Side-chain swaps in a minibinder against Mycobacterium tuberculosis WhiB1

The target is the transcriptional regulator WhiB1 from Mycobacterium tuberculosis: MDWRHKAVCRDEDPELFFPVGNSGPALAQIADAKLVCNRCPVTTECLSWALNTGQDSGVWGGMSEDERRALKRRNARTKARTGV

The starting design is a 67-residue minibinder: PSNLSEAELRALVDRAEARVLELMRKYGPGDVRLLRELKVIRAYRNYGGHARSIDVYIDFFRRVINQ

The two are predicted to dock like this:
């Protein structure tokens, strides 16, 4: 199982994906990281992993940490009561 | 590809963190680049390298240690 092996970001500088703060430079860094993710053939798998493991920081699967937090709030409201 | 043992890799991560904290004491804790480096190091410790190759992390840790 190696979607990770296909990730375009695997050879990028890790710092790119961990912007600090909400300043103009931090927003620009988020945009740069998203451009890398936009070229990635496994963006969907990466995003699913980040959501399932609770990654709190960094840009993963084309989504910033703020965007993932908002998505998690939305999913929690749906009340996934499949807890069978 | 690097041939570091698990213990050697852990030591490299610890040295990188120590170097960042040392520089923060010297130059102040508000330096955005040092904060970003620390964020990467602590994320690696909590979640591993995951999708990124171990070689880019080893290069990053070495770069941090030698700054």
């Amino acid at each position: 199982m190696d979607w990770r092996h296909k990730a375009v970001c695997r050879d990028e500088d890790p710092e790119l994906f961990f912007p600090v703060g909400n300043s103009g430079p931090a927003l620009a860094q988020i945009a740069d990281a998203k451009l890398v993710c936009n070229r990635c053939p496994v963006t969907t798998e990466c995003l699913s992993w980040a959501l399932n493991t609770g990654q709190d920081s960094g840009v993963w699967g084309g989504m910033s940490e703020d965007e993932r937090r908002a998505l998690k709030r939305r999913n929690a409201r749906t009340k996934a009561r499949t807890g069978v | 590809p690097s041939n570091l043992s698990e213990a050697e890799l852990r030591a490299l991560v610890d040295r990188a963190e120590a170097r960042v904290l040392e520089l923060m004491r010297k130059y102040g804790p508000g330096d955005v680049r040092l904060l970003r480096e620390l964020k990467v190091i602590r994320a690696y410790r909590n979640y591993g390298g995951h999708a990124r190759s171990i070689d880019v992390y080893i290069d990053f840790f070495r770069r941090v240690i030698n700054q």

None of these binders has been made or assayed, and all structures and effects on binding are computational predictions.

The first mutant, R52D, scores level with the starting design, which remains the template, the best design so far and the basis for the next swaps. In the binder's loop, Arg52 lies against target Cys9, Arg10, Pro14, Phe17 and Trp60. Asp52 gives up that packing, instead touching target Arg4 and making backbone hydrogen bonds to Arg4 and Arg10. Binder Tyr47 gains contacts while Arg36, His50 and Ala51 lose some, so the gains and losses may cancel.

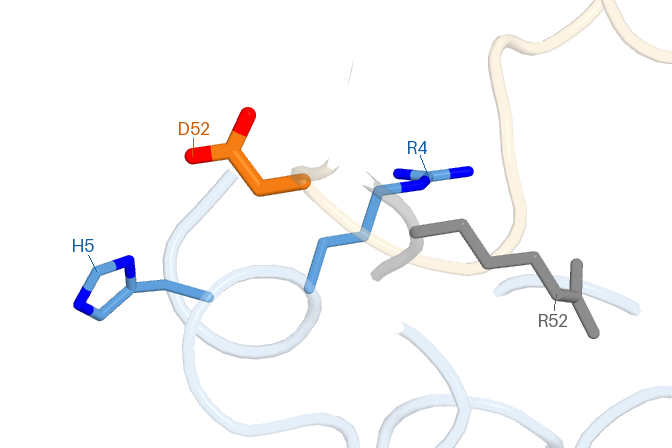
R52D beside target Arg4 and His5, with the old binder laid onto the new pose; the old side chain is gray, the new one orange and target residues blue. Each close-up shows one of several predicted models, with close polar atoms joined by dashes; some don't hold up in repeat predictions, and the text doesn't count them.

The combination of A43Y, F60K and R63N also scores about even with the template and is not kept. Binder Ala43 originally touches target Phe18, Phe60 rests on target Glu15, and Arg63 forms salt bridges with target Asp13 and Glu15. None of the replacements holds a consistent contact, and the binder sits in a different pose. The contacts do not explain why this costs nothing overall.

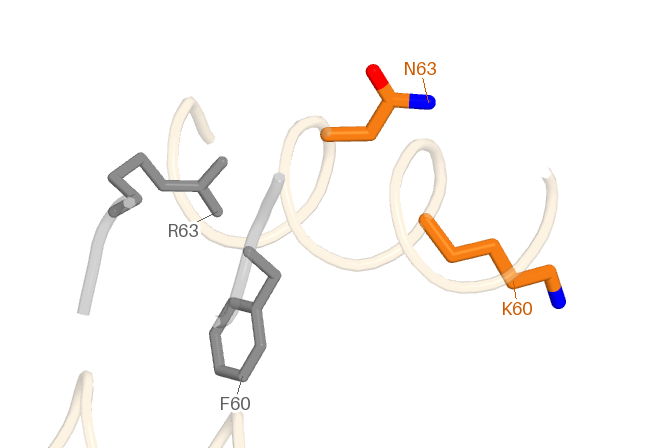
R63N and F60K, with the old binder laid onto the new pose and no target residue near enough to draw.

With E37Y and H50V, the design scores far above the template and replaces it. Glu37, on the binder's second helix, places a negative charge near target Glu15, whereas the neutral Tyr37 packs against that residue. Val50 meets the same target residues as His50, namely Trp3, Trp49 and Trp60, and binder Val40 loses its contact with target Glu15. Relief of charge repulsion and a better hydrophobic match to the tryptophans are both plausible causes, but the two swaps are not tested apart.

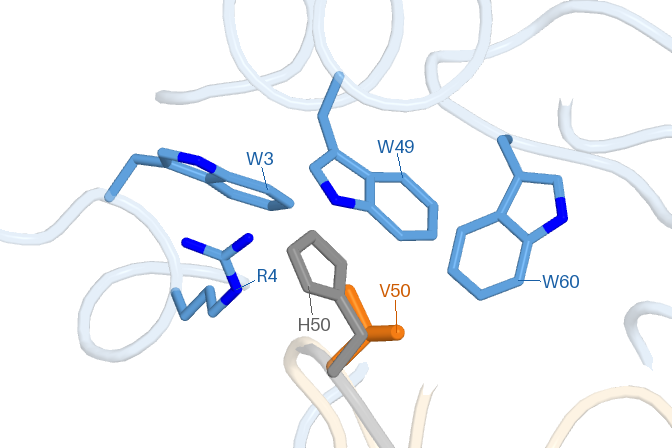
H50V among target Trp3, Arg4, Trp49 and Trp60.

A mutant carrying R36H, Y47L and Y57F scores far below the new template and is dropped. In the template, binder Arg36 forms a salt bridge with target Glu15 and lies along Phe18 and Val20. Binder Tyr47 touches target Trp49 and Gln55 and hydrogen-bonds to the Thr53 backbone, while binder Tyr57 rests on target Pro14. The mutant cannot be placed reliably, so its contacts are unknown. A shorter, mostly neutral histidine would probably lose the salt bridge, and leucine has no hydroxyl to donate, but any of the swaps could contribute.

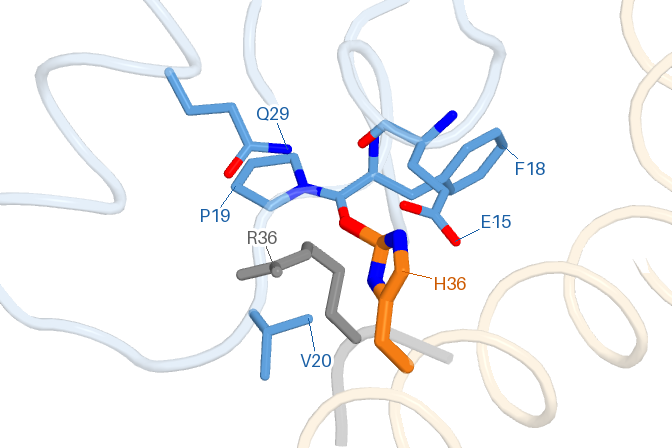
R36H with target Glu15, Phe18, Pro19, Val20 and Gln29.

Combining R36H with A43N and V56M likewise scores far below the template, which stands. Besides removing Arg36, it puts a polar amide where binder Ala43 meets target Phe18, and a longer chain where binder Val56 meets target Asp11 and Pro14. No dependable binding geometry emerges. The recurrence of R36H casts suspicion on it, though crowding at the other positions could also be responsible.

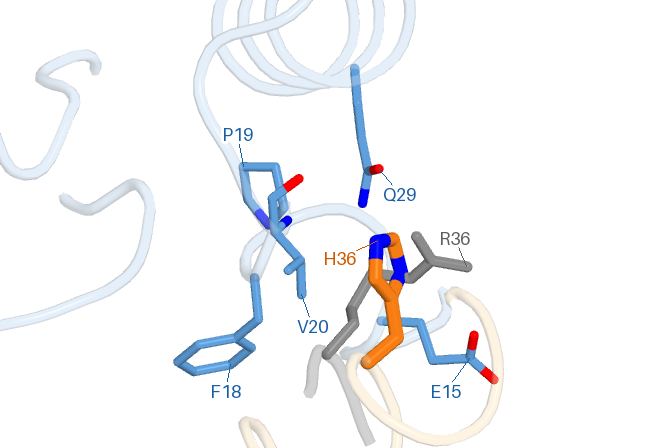
R36H in this mutant, shown near target Glu15, Phe18, Pro19, Val20 and Gln29.

The single swap L35M scores on a par with the template and is not adopted. Leucine and methionine at this second-helix position both touch target Val20, and elsewhere binder Val50 loses contact with target Trp3. The position appears to accept either of these similarly sized hydrophobic side chains.

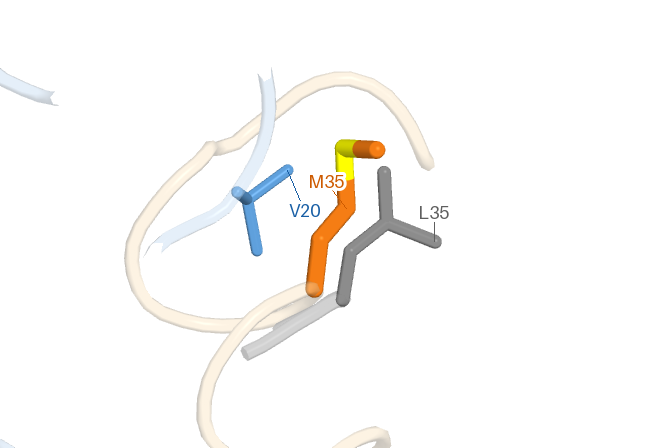
L35M next to target Val20.

Together, Y47H, G49S and R52Q score far above the template, and all three are carried forward. His47 keeps the tyrosine's contact with target Trp49 and adds Trp60, giving up Gln55 and the bond to Thr53. Gln52 retains the arginine's packing with target Cys9 and Phe17, leaves Pro14 and Trp60, and forms hydrogen bonds to the backbone of Cys9 and Glu12. Binder residue 49 has no lasting contact as either glycine or serine. In addition, binder Asn46 gains a hydrogen bond to target Gln55, and Val40 regains target Glu15. An amide suited to exposed backbone and a compact ring against the tryptophans may both help, although their shares cannot be separated.

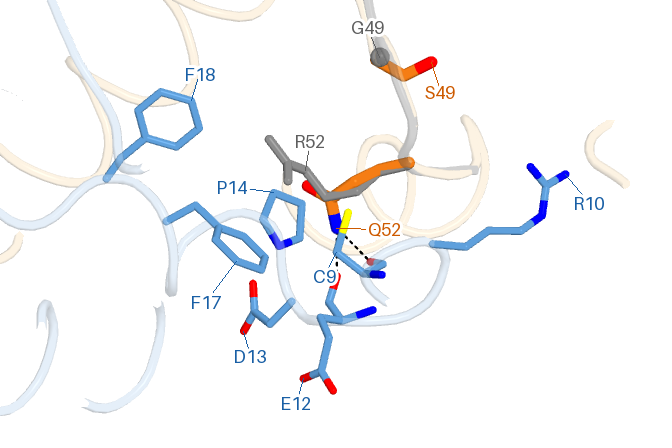
R52Q and G49S with target Cys9, Arg10, Glu12, Asp13, Pro14, Phe17 and Phe18.

The mutant with N46H, Q52H and S53P scores far below this template and is discarded. His46 only grazes target Gln55, to which Asn46 is hydrogen-bonded. His52 preserves the glutamine's backbone bonds and adds packing with target Arg10 and Pro14. Pro53 still touches target Arg10 but lacks the serine's backbone-to-backbone bond with it, as might be expected of a residue with no amide hydrogen. Among other shifts, binder His47 trades target Trp60 for a bond to Gln55, and binder Val56 leaves target Asp11. The added packing apparently fails to make up for these losses.

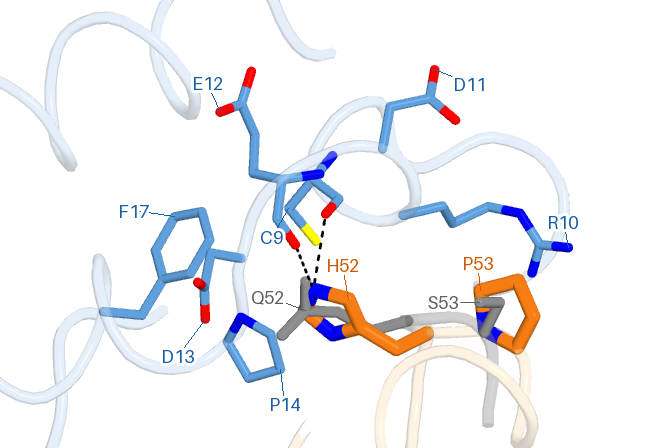
Q52H and S53P against target Cys9 through Pro14 and Phe17.

Pairing R36Y with F60R gives a design that scores far below the template, and neither swap is retained. Tyrosine cannot reproduce the salt bridge from binder Arg36 to target Glu15, and arginine replaces the Phe60 ring that covers target Pro14 and Glu15. The mutant's placement is too uncertain to assign new contacts. The result fits a need for Arg36 that a positive charge at position 60 does not meet, without isolating either swap.

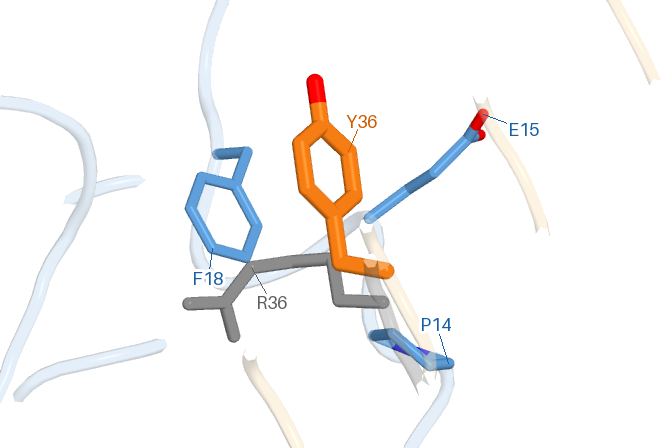
R36Y near target Pro14, Glu15 and Phe18, with the old binder laid onto the new pose.

K39W, H47W and F60Y jointly score far below the template, leaving it unchanged. Binder Lys39 normally lies against target Phe18 and Ser57, hydrogen-bonds to the Pro19 backbone and pairs with Glu65. Tryptophan there removes the charge and adds bulk. The other swaps enlarge the rings facing target Trp49 and Trp60 (position 47) and Pro14 and Glu15 (position 60). With no trustworthy model of the complex, lost polar contacts and crowding remain possible explanations.

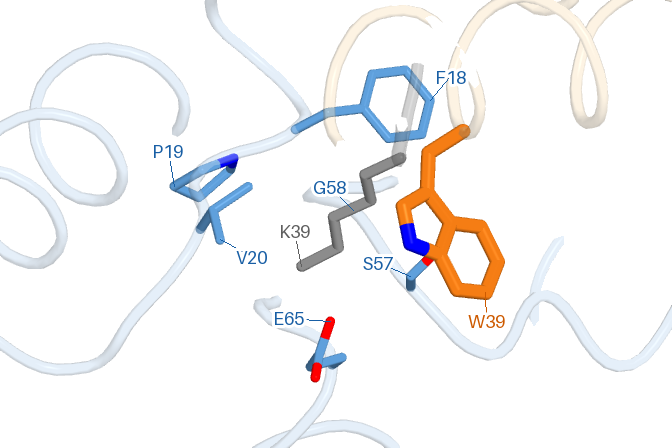
K39W with target Phe18, Pro19, Val20, Ser57, Gly58 and Glu65.

I54V scores slightly above the template and becomes the new one. Neither isoleucine nor valine at this position in the binder's third helix makes a persistent contact with the target, so the interface contacts do not account for the small gain.

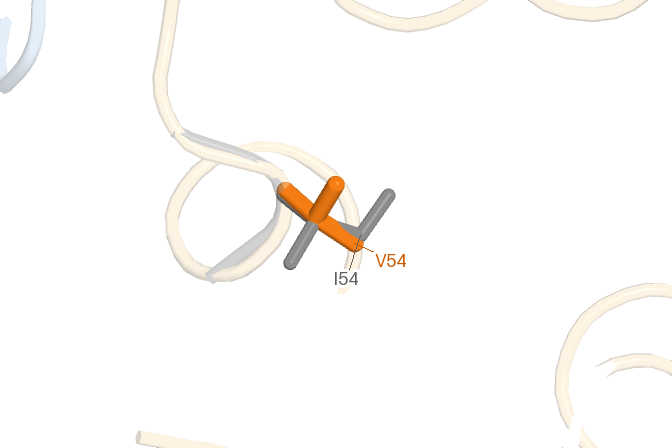
I54V, with no target residue close enough to draw.

On its own, S53E scores far below the template and is rejected. Binder Ser53 sits against target Arg10 and shares a backbone hydrogen bond with it, while the mutant has no reliable docked position. Glutamate might seem a natural partner for arginine, but target Asp11, Glu12 and Asp13 follow directly in the chain. A longer, negatively charged side chain may therefore fit this spot poorly.

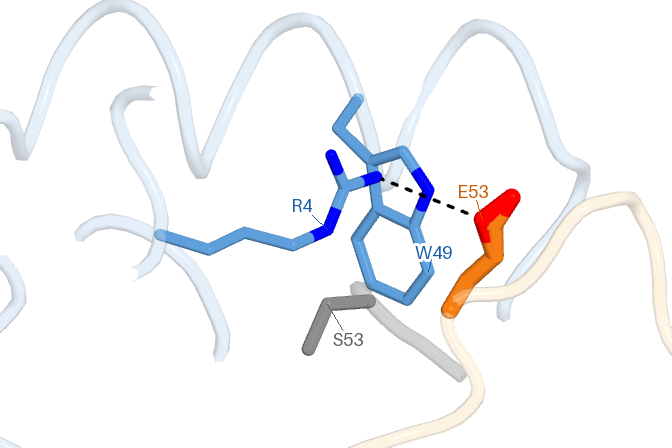
S53E with target Arg4 and Trp49, the old binder laid onto the new pose.

The V32K and S53Y mutant scores far below the template too, and is set aside. Binder Val32 only brushes target Val20, whereas Ser53 holds the backbone of target Arg10. The prediction is too unsettled to show what the replacements touch. Although Lys32 may contribute, proline, glutamate and tyrosine at position 53 all accompany large losses, which suggests that the loop needs a small residue able to make the backbone bond.

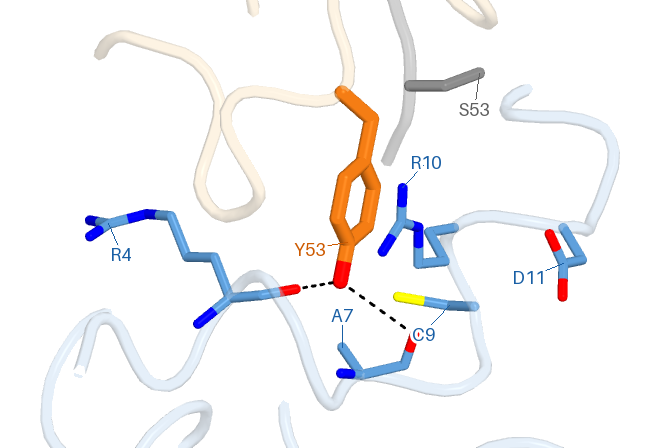
S53Y beside target Arg4, Ala7, Cys9, Arg10 and Asp11.

With H47N and Q52H, the design scores below the template and is not kept. Asn47 still touches target Trp49 and gains a hydrogen bond to Gln55, but loses Trp60. His52 maintains the bonds to target Cys9 and Glu12 and adds Pro14. Binder Asn46 loses its bond to target Gln55 and Ala51 leaves target Arg4, while binder Val32 and Val40 pick up target Val20 and Pro14, respectively. Both His52 mutants lose the contact between position 47 and Trp60 and the bond from position 46, so those losses could matter as much as the histidine itself.

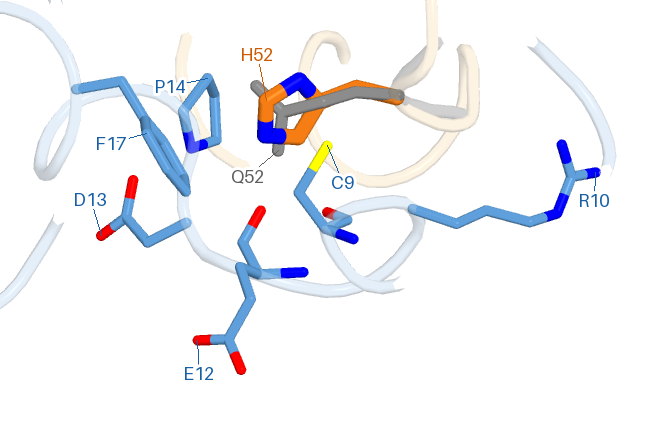
Q52H with target Cys9, Arg10, Glu12, Asp13, Pro14 and Phe17.

The best design overall carries E37Y, Y47H, G49S, H50V, R52Q and I54V. It scores far above the starting design, and its interface is predicted with confidence.

Its sequence is: PSNLSEAELRALVDRAEARVLELMRKYGPGDVRLLRYLKVIRAYRNHGSVAQSVDVYIDFFRRVINQ

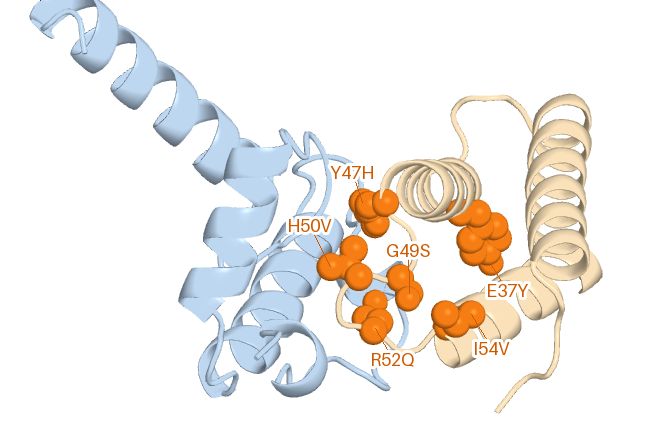
The whole final complex, with the target pale blue, the binder pale orange and the side chains that differ from the start as orange spheres.

The predictions favor a binder that meets WhiB1's acidic residues with positive or neutral side chains. Binder Arg36 pairs with target Glu15, Arg63 with Asp13 and Glu15, and Lys39 with Glu65, although one mutant lacking Arg63 scores level in another pose. Binder Tyr37 and Phe60 lay uncharged rings against target Glu15. Nonpolar packing surrounds these contacts, with leucine or methionine at binder position 35 on target Val20, Val40 and Ala43 on target Phe18, and Val56 and Tyr57 on target Pro14.

Around the binder's loop, the predictions favor compact side chains, His47 and Val50, against the target's tryptophans. They also favor neutral hydrogen-bonding residues: Asn46 for target Gln55, Gln52 for the backbone of target Cys9 and Glu12, and a small Ser53 for that of Arg10. They argue against glutamate at position 53, the one large loss traced to a single swap. On the less direct evidence of combined swaps, they also disfavor an acid at 37, replacement of Arg36, tryptophan at 39 or 47, and proline or tyrosine at 53.